# An antibody Fv against a plasmid stabilization protein

We start with an antibody Fv that sits on a mostly helical face of its target, a plasmid stabilization protein from Hyphomicrobiales.

Here is the target: MTKAIVYSSRAREDVLDIWYWIAKNSGLSTADKIIEQIENRISRLADHPEMGPARPDIAETARMLVVERWLVLYATDGDAVRVVRVVDGVVDLRRVGWDV

And here is the starting design: VH: EVQLVESGGGLVQPGGSLRLSCAASGFTISSYPMNWVRQAPGKGLEWVGEIRKYNDIPTTHYAESVKGRFTISRDDSKNSLYLQMNSLKTEDTAVYYCARLPRGASDSDDPDANKAPWGQGTTVTVSS VL: DIVMTQTPLSLSVTPGQPASISCKSSQSLLLLGIMQILNWVLQKPGQSPQRLIYEASIRDSGVPDRFSGSGSGTDFTLKISRVEAEDVGVYYCMQVLYGLTFGQGTKLEIK

The predicted pose of the binder on its target:
């Protein structure tokens, strides 16, 4: 059963922040490619929602998918995969907010 | 109440310099991307540039028309945003606004963040 | 640089009638396959500009539901189902993905 992919408001802002940072530091073409890679990996969660390992240390329902240097924090419920955060891998995960 | 107040506009000759200030109240400017936007007389809005953070590293981005001449900075202790304008040209004549300009939903924990005001504007005239 | 083209540049509308404004970008504004990174801003006479719509179709808090946004990729539309006197001003579309670029503006007047 294919689940819908839903991005939280904070995850949408996370991706925009990543876009702007890559575009500034590596150029628009690189930013397009990296965001496409992130999108492609997230899209796989529709059919494979448990692909990322569980991370109960972050939150009870949290799962994590690693894409290059970025971490996709998500949870599943019923018909949806909810992307909660997309963070740089250098970020201290103990300080990342979990607000589904 | 969230408020932005621009100041420092005036008359300056071509090639001159001017520094604009934007005082913020009701929110902490370092927590949000901040922008300068200008409007030339009888013309539409033109984005000038932004200052934002990524992993606590401040970064700036500018429109091509001002790149290399204008510099955006911020003073967290005064909760203020600045625009340093050098090598001014007559085409820089405009009303300059500072704005929080959330590009999407803004911060998830603040339901009023999407109502971020623009300032009232300050007028810069570049004329000989 | 991205070019944003608004049409029409001016509208004169009888109160209670609909209005429609088109915005076209020179590049796709789609991010993550779902986010249309396009905003609409209104500058009422004598006031600072204020955002009405973000992500092409999502109204900001306090914006009346007679305003609606739609479109995808490069073609976007703002509609006002019934124009009221308070809606006068200049409407701008604004791409916010590749830096920021405003359209030329559409002046809405009541006739």
């Amino acid at each position: 059963m294919t689940k819908a992919i839903v991005y939280s408001s904070r995850a949408r802002e996370d991706v925009l922040d990543i876009w702007y940072w890559i575009a500034k530091n590596s150029g628009l073409s690189t930013a397009d490619k990296i965001i496409e890679q992130i999108e492609n990996r997230i899209s796989r969660l529709a059919d494979h929602p448990e692909m990322g390992p569980a991370r109960p240390d972050i939150a009870e329902t949290a799962r994590m998918l690693v894409v290059e240097r970025w971490l996709v924090l998500y949870a599943t419920d019923g018909d949806a995969v909810r992307v909660v955060r997309v963070v740089d891998g250098v970020v201290d995960l103990r300080r990342v907010g979990w607000d589904v | 109440e969230v408020q932005l107040v621009e100041s420092g506009g005036g008359l300056v000759q071509p090639g001159g310099s001017l520094r604009l200030s934007c005082a913020a109240s009701g929110f902490t400017i370092s927590s949000y991307p901040m922008n300068w936007v200008r409007q030339a007389p009888g013309k539409g809005l033109e984005w000038v540039g932004e200052i934002r953070k990524y992993n606590d590293i401040p970064t700036t981005h500018y429109a091509e028309s001002v790149k290399g001449r204008f510099t955006i900075s911020r003073d967290d202790s005064k909760n203020s945003l600045y625009l340093q304008m050098n090598s001014l040209k007559t085409e820089d004549t405009a009303v300059y606004y500072c704005a929080r300009l959330p590009r999407g939903a803004s911060d998830s924990d603040d339901p009023d963040a999407n109502k971020a005001p623009w300032g009232q504007g300050t007028t810069v005239t570049v004329s000989s | 640089d991205i070019v944003m083209t608004q049409t029409p540049l001016s509208l004169s509308v009888t109160p209670g009638q609909p209005a429609s404004i088109s915005c076209k970008s020179s590049q796709s504004l789609l991010l993550l396959g779902i986010m249309q990174i396009l905003n609409w801003v209104l500058q009422k006479p004598g006031q600072s500009p204020q955002r009405l719509i973000y992500e092409a179709s999502i109204r900001d808090s306090g914006v009346p539901d007679r305003f609606s946004g739609s479109g995808s990729g490069t073609d976007f539309t703002l509609k006002i189902s019934r124009v009221e006197a308070e809606d006068v001003g200049v409407y701008y579309c604004m791409q916010v993905l590749y830096g920021l670029t405003f359209g030329q503006g559409t002046k809405l007047e009541i006739k």

The structures and binding effects we'll look at are all computed, not measured. HC and LC mark the binder's heavy and light chains, each numbered sequentially.

The light chain lays a patch of mostly hydrophobic side chains over target Tyr7, Val15, Leu16 and Trp19. On the heavy side, HC Arg52 pairs with target Asp17, HC Tyr54 rests against target Trp21, and HC Arg103 reaches target Leu16.

## CDR-L1 near target Tyr7

Our first step is LC L32M, at a leucine that lies against target Tyr7, Val15 and Glu39. The predicted verdict is essentially unchanged binding. Methionine keeps those neighbors and adds target Ile35, while elsewhere HC His61 hydrogen-bonds to target Tyr20 and LC Met35 meets target Val15. One flexible hydrophobic side chain seems to stand in for another, with no clear return on the added contacts. The starting design remains the current lead.

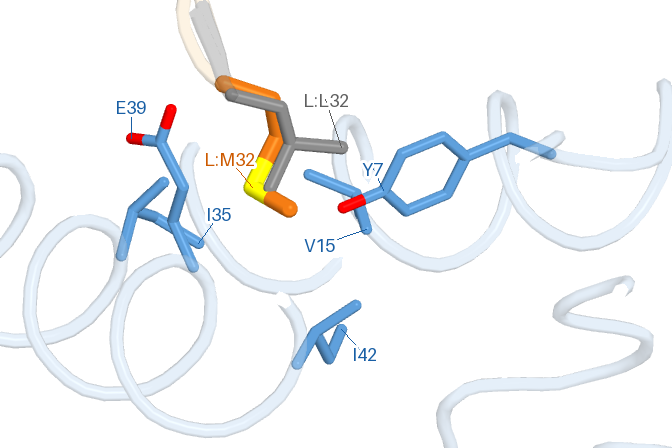
LC L32M, with the old side chain in gray, the new one in orange, and target Tyr7, Val15, Ile35, Glu39 and Ile42 in blue. Only one of the repeated predictions is pictured each time, with dashes for its possible hydrogen bonds; the text counts only contacts that most of the models share.

## CDR-H3 and CDR-L2 near target Arg12 and Glu13

Next is HC S106R, at a CDR-H3 serine that only grazes target Glu13. This variant's predicted affinity for the target decreases, so serine stays. You might expect a salt bridge with that glutamate, but the arginine finds no lasting partner. Its bulk, or its positive charge near target Arg12, may be unwelcome.

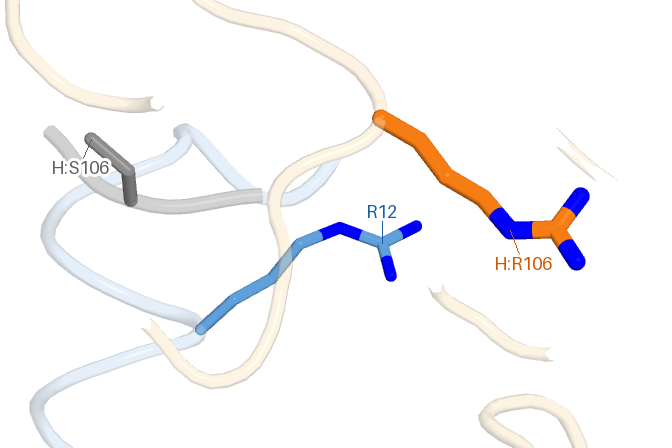
HC S106R beside target Arg12, with the old binder laid onto the new pose.

LC E55D shortens a CDR-L2 side chain that forms a salt bridge with target Arg12. With this mutation, modelled binding holds steady, and the current lead stands. Aspartate keeps the charge but loses the bridge, which suggests that the pairing contributes little.

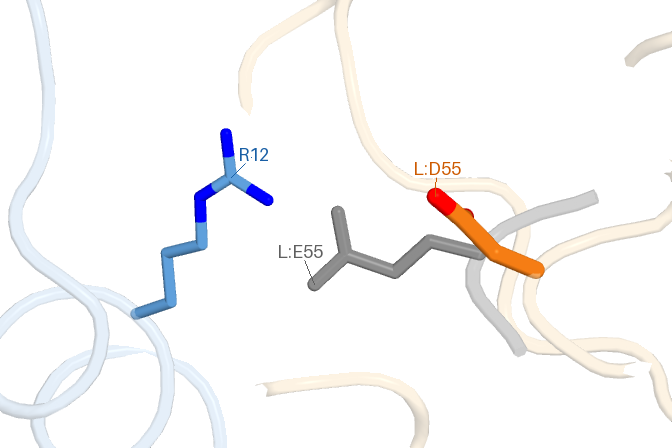
LC E55D beside target Arg12.

LC E55Y swaps the same salt-bridging glutamate for an aromatic ring. The thing to know about this mutation is that it leaves the predicted interaction about where it was. Tyrosine leans on target Arg12, and HC Thr59 picks up target Lys24. The position apparently does not need a negative charge, but without a gain we keep glutamate.

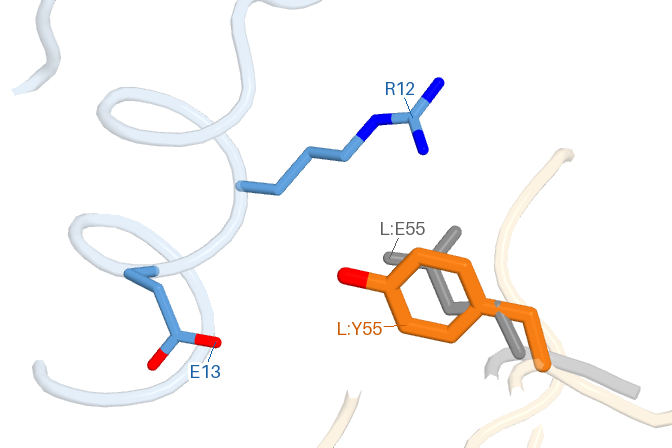
LC E55Y with target Arg12 and Glu13.

Back in CDR-H3, HC S106G removes the serine side chain that sits at the edge of target Glu13. After this mutation, the binder is expected to bind much as before. Glycine just brushes target Ser9, and the bond from HC His61 to target Tyr20 appears again. Small residues seem to fit here where arginine struggles. The current lead keeps its serine.

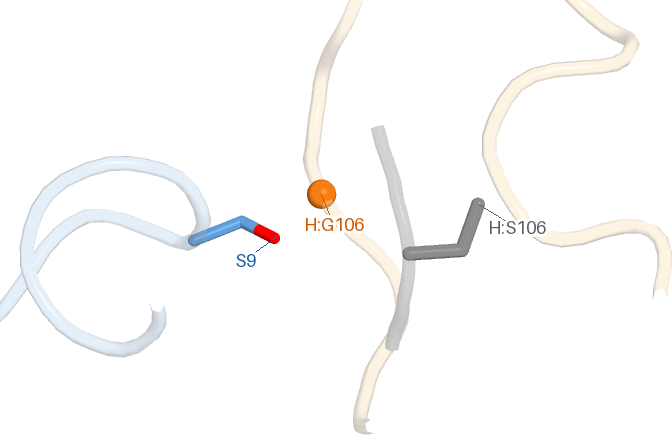
HC S106G near target Ser9, with the old binder laid onto the new pose.

## CDR-H1 and CDR-L3

Now take HC P33I, at a CDR-H1 proline with no stable hold on the target. If the binder takes on this mutation, its engagement is predicted to be enhanced, and so we have a new current lead.

Isoleucine makes no stable contact either. Elsewhere, HC Thr59 meets target Lys24 and HC His61 bonds to target Tyr20, while HC Tyr54 loses its hydrogen bond to target Asp88. Both gains have appeared in neutral steps, so the contacts don't explain the result. Perhaps replacing the rigid proline lets neighboring loops settle differently.

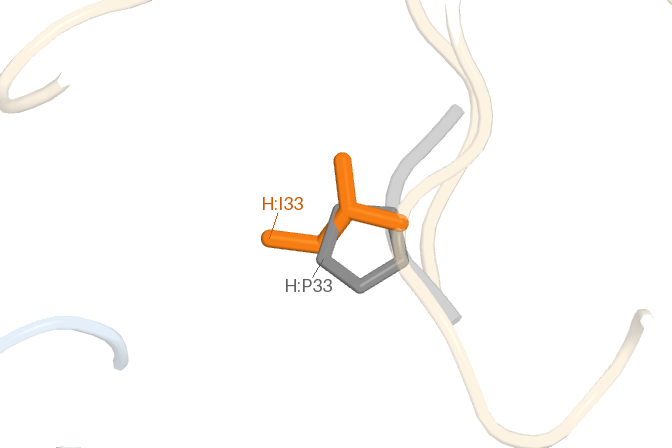
HC P33I, with no target residue close enough to be drawn.

On that background comes LC G99D, at a CDR-L3 glycine that only skims target Tyr20. The computed verdict is improved binding, and we carry this mutation forward too.

Aspartate hydrogen-bonds to target Tyr20 and forms a salt bridge with target Lys24. HC Asp107 also reaches target Ser9. In exchange, HC Thr59 and HC Thr60 let go of target Lys24, and LC Glu55 loses its bridge to target Arg12. The likely advantage is that a carboxylate can serve both a hydroxyl and a positive charge, where glycine has no side chain to offer.

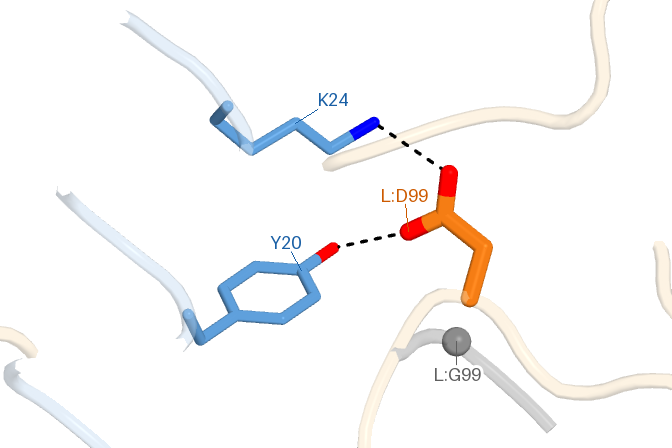
LC G99D with target Tyr20 and Lys24.

## CDR-H2 and the light chain's hydrophobic patch

HC N55H changes a CDR-H2 asparagine that, in the current lead, has only glancing contact with target Asp88, Val90 and Val91. The variant's predicted affinity is maintained. Histidine sits just as loosely by target Asp88 and Val91, and the LC Glu55 salt bridge returns without evident benefit. This looks like a forgiving edge of the interface, and asparagine stays.

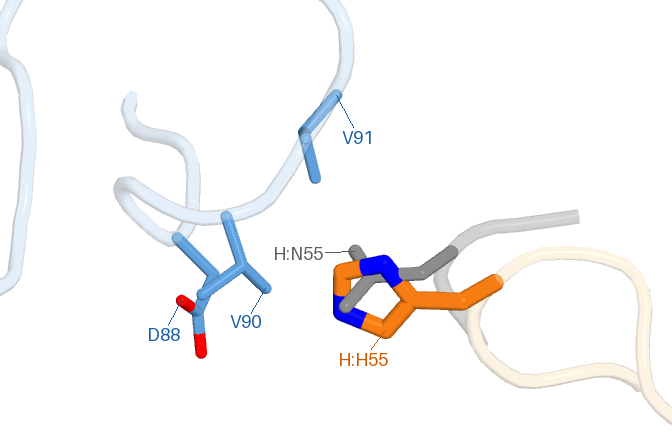
HC N55H with target Asp88, Val90 and Val91.

LC L32F returns us to the leucine against target Tyr7, Val15 and Glu39. With phenylalanine there, predicted binding weakens, so we keep leucine. The ring actually touches more of the target, adding Ile35, Ile38 and Ile42. But LC Gln27 loses its contact with target Leu28 and its hydrogen bond to target Asp32. Since methionine is tolerated, a plausible reading is that the rigid, bulky ring nudges the rest of CDR-L1 out of place.

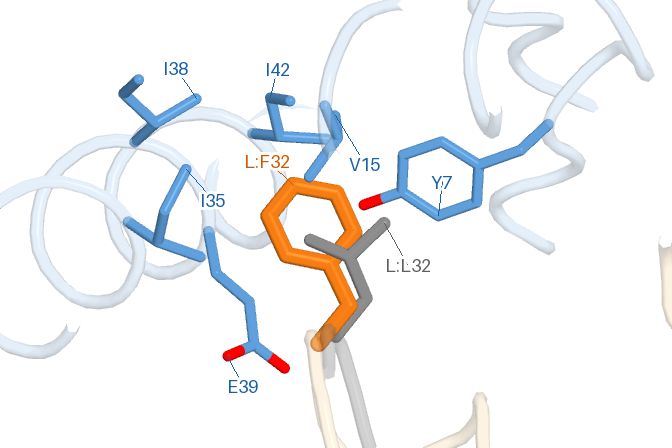
LC L32F among target Tyr7, Val15, Ile35, Ile38, Glu39 and Ile42.

HC R52P replaces the CDR-H2 arginine that forms a salt bridge with target Asp17 and lies along target Tyr20. The thing to know here is that the mutation greatly weakens the predicted interaction, and we leave it behind.

Proline holds neither partner, and the binder shifts on the target. New contacts appear, including HC Ile33 against target Asp17. However, HC Tyr54 leaves target Trp21, HC His61 loses its bond to target Tyr20, and HC Arg103 loses a salt bridge to target Glu13. The missing charge and proline's backbone constraint could both contribute.

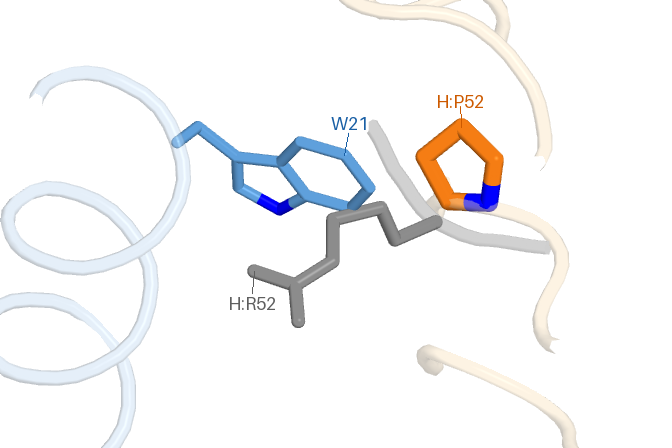
HC R52P with target Trp21, the old binder laid onto the new pose.

LC Y98F takes the hydroxyl off a CDR-L3 ring nestled among target Trp19, Tyr20, Ala23, Lys24 and Leu28. After this mutation, the binder is predicted to bind about as before. Phenylalanine keeps all those neighbors, so the ring probably does the work. The current lead retains tyrosine.

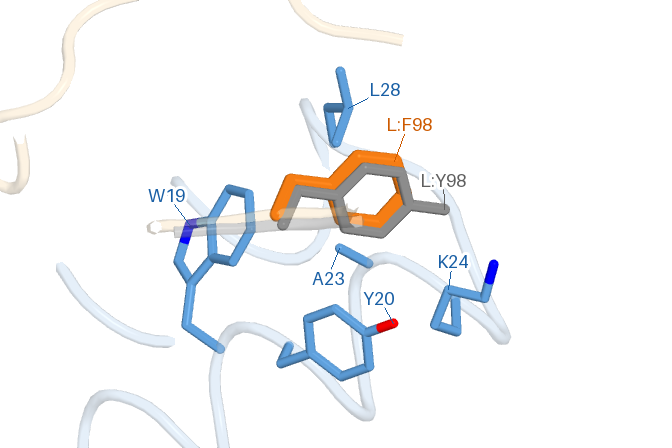
LC Y98F among target Trp19, Tyr20, Ala23, Lys24 and Leu28.

HC R52L revisits the arginine on target Asp17 and Tyr20, this time with leucine. If the binder takes on this mutation, its engagement is expected to be severely impaired, so arginine stays.

Leucine still touches target Tyr20 but cannot pair with target Asp17. The bridge from HC Arg103 to target Glu13 goes too, as does the bond from LC Gln27 to target Asp32. Leucine lacks proline's backbone constraint, so the lost salt bridge to target Asp17 is the likeliest common cause.

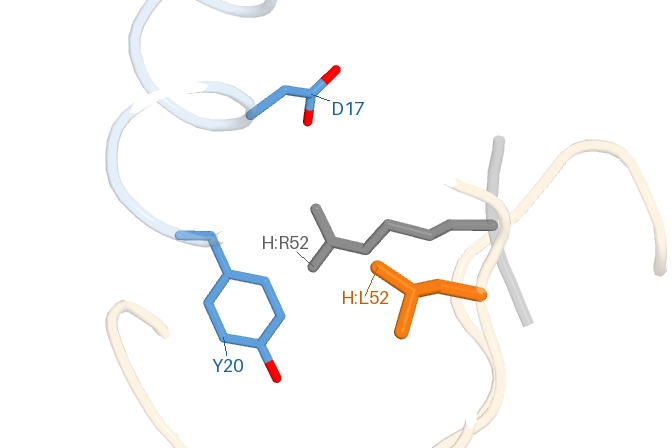
HC R52L with target Asp17 and Tyr20.

## CDR-H3 along the target helix

HC G104V puts a branched side chain on a glycine that hardly reaches target Glu13. The verdict is improved predicted binding, and this variant becomes the current lead. Valine settles against target Arg12 and Glu13. Both are charged at their tips, but their hydrocarbon stems probably offer a good surface for a compact hydrophobic group.

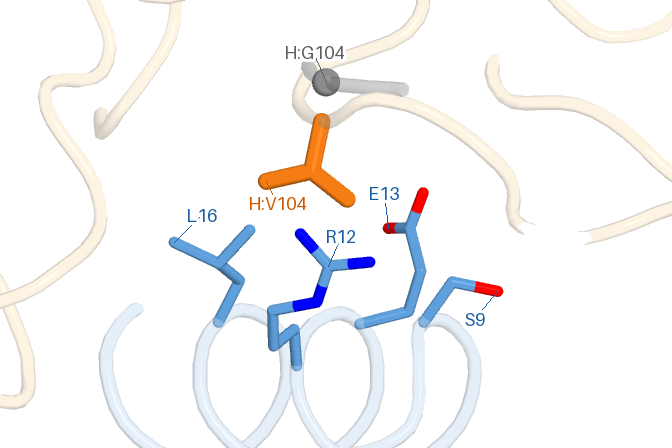
HC G104V with target Ser9, Arg12, Glu13 and Leu16.

Next door, HC A105S adds a hydroxyl to an alanine that makes a backbone hydrogen bond to target Arg12. The variant's computed affinity is maintained, and we keep alanine. The backbone bond persists, and the hydroxyl appears to add nothing.

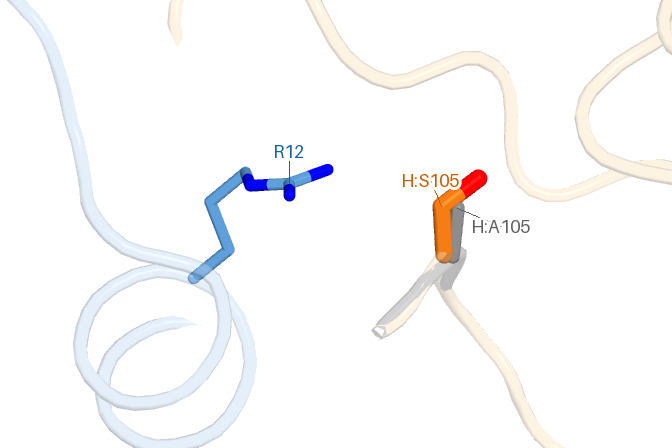
HC A105S beside target Arg12.

HC A105V tries more bulk at that same backbone-bonded alanine. With valine, predicted binding holds steady, and the current lead is unchanged. The bond to target Arg12 survives again, which suggests that this position works through its main chain.

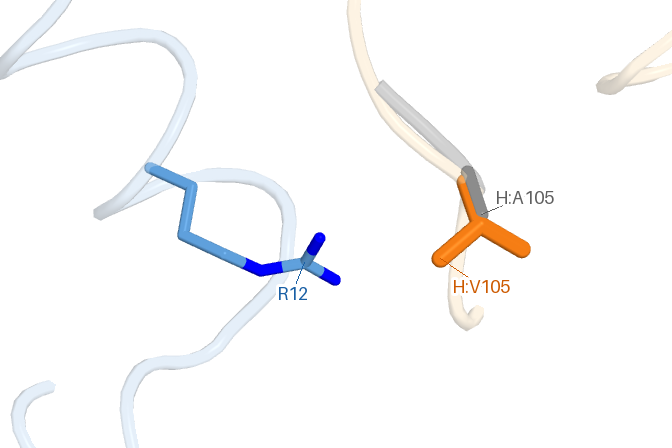
HC A105V beside target Arg12.

## The whole interface

The best design of the series carries HC P33I, LC G99D and HC G104V. It is predicted to bind far better than the start, and its interface is modelled with confidence.

Here is its sequence: VH: EVQLVESGGGLVQPGGSLRLSCAASGFTISSYIMNWVRQAPGKGLEWVGEIRKYNDIPTTHYAESVKGRFTISRDDSKNSLYLQMNSLKTEDTAVYYCARLPRVASDSDDPDANKAPWGQGTTVTVSS VL: DIVMTQTPLSLSVTPGQPASISCKSSQSLLLLGIMQILNWVLQKPGQSPQRLIYEASIRDSGVPDRFSGSGSGTDFTLKISRVEAEDVGVYYCMQVLYDLTFGQGTKLEIK

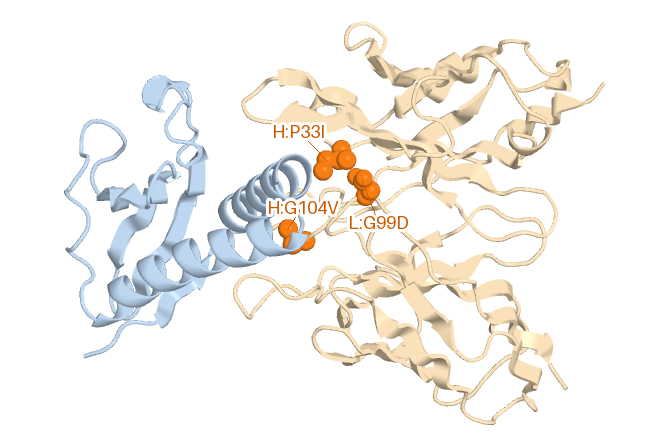
The whole final complex, with the target in pale blue, the binder in pale orange, and the side chains changed by HC P33I, LC G99D and HC G104V as orange spheres.

So what does this target want? The predictions most strongly favor keeping HC Arg52 opposite target Asp17. They also favor an acidic side chain at LC 99 for target Tyr20 and Lys24, and a compact hydrophobic one at HC 104 against target Arg12 and Glu13. At HC 33 they prefer isoleucine to proline, apparently for an indirect reason.

On the hydrophobic patch, they accept tyrosine or phenylalanine at LC 98, beside target Trp19, and leucine or methionine at LC 32. LC 55, HC 55 and HC 105 tolerate the substitutions tried. The predictions argue against giving up HC Arg52, placing arginine at HC 106, where small residues suffice, and putting phenylalanine at LC 32, even though it touches more of the target.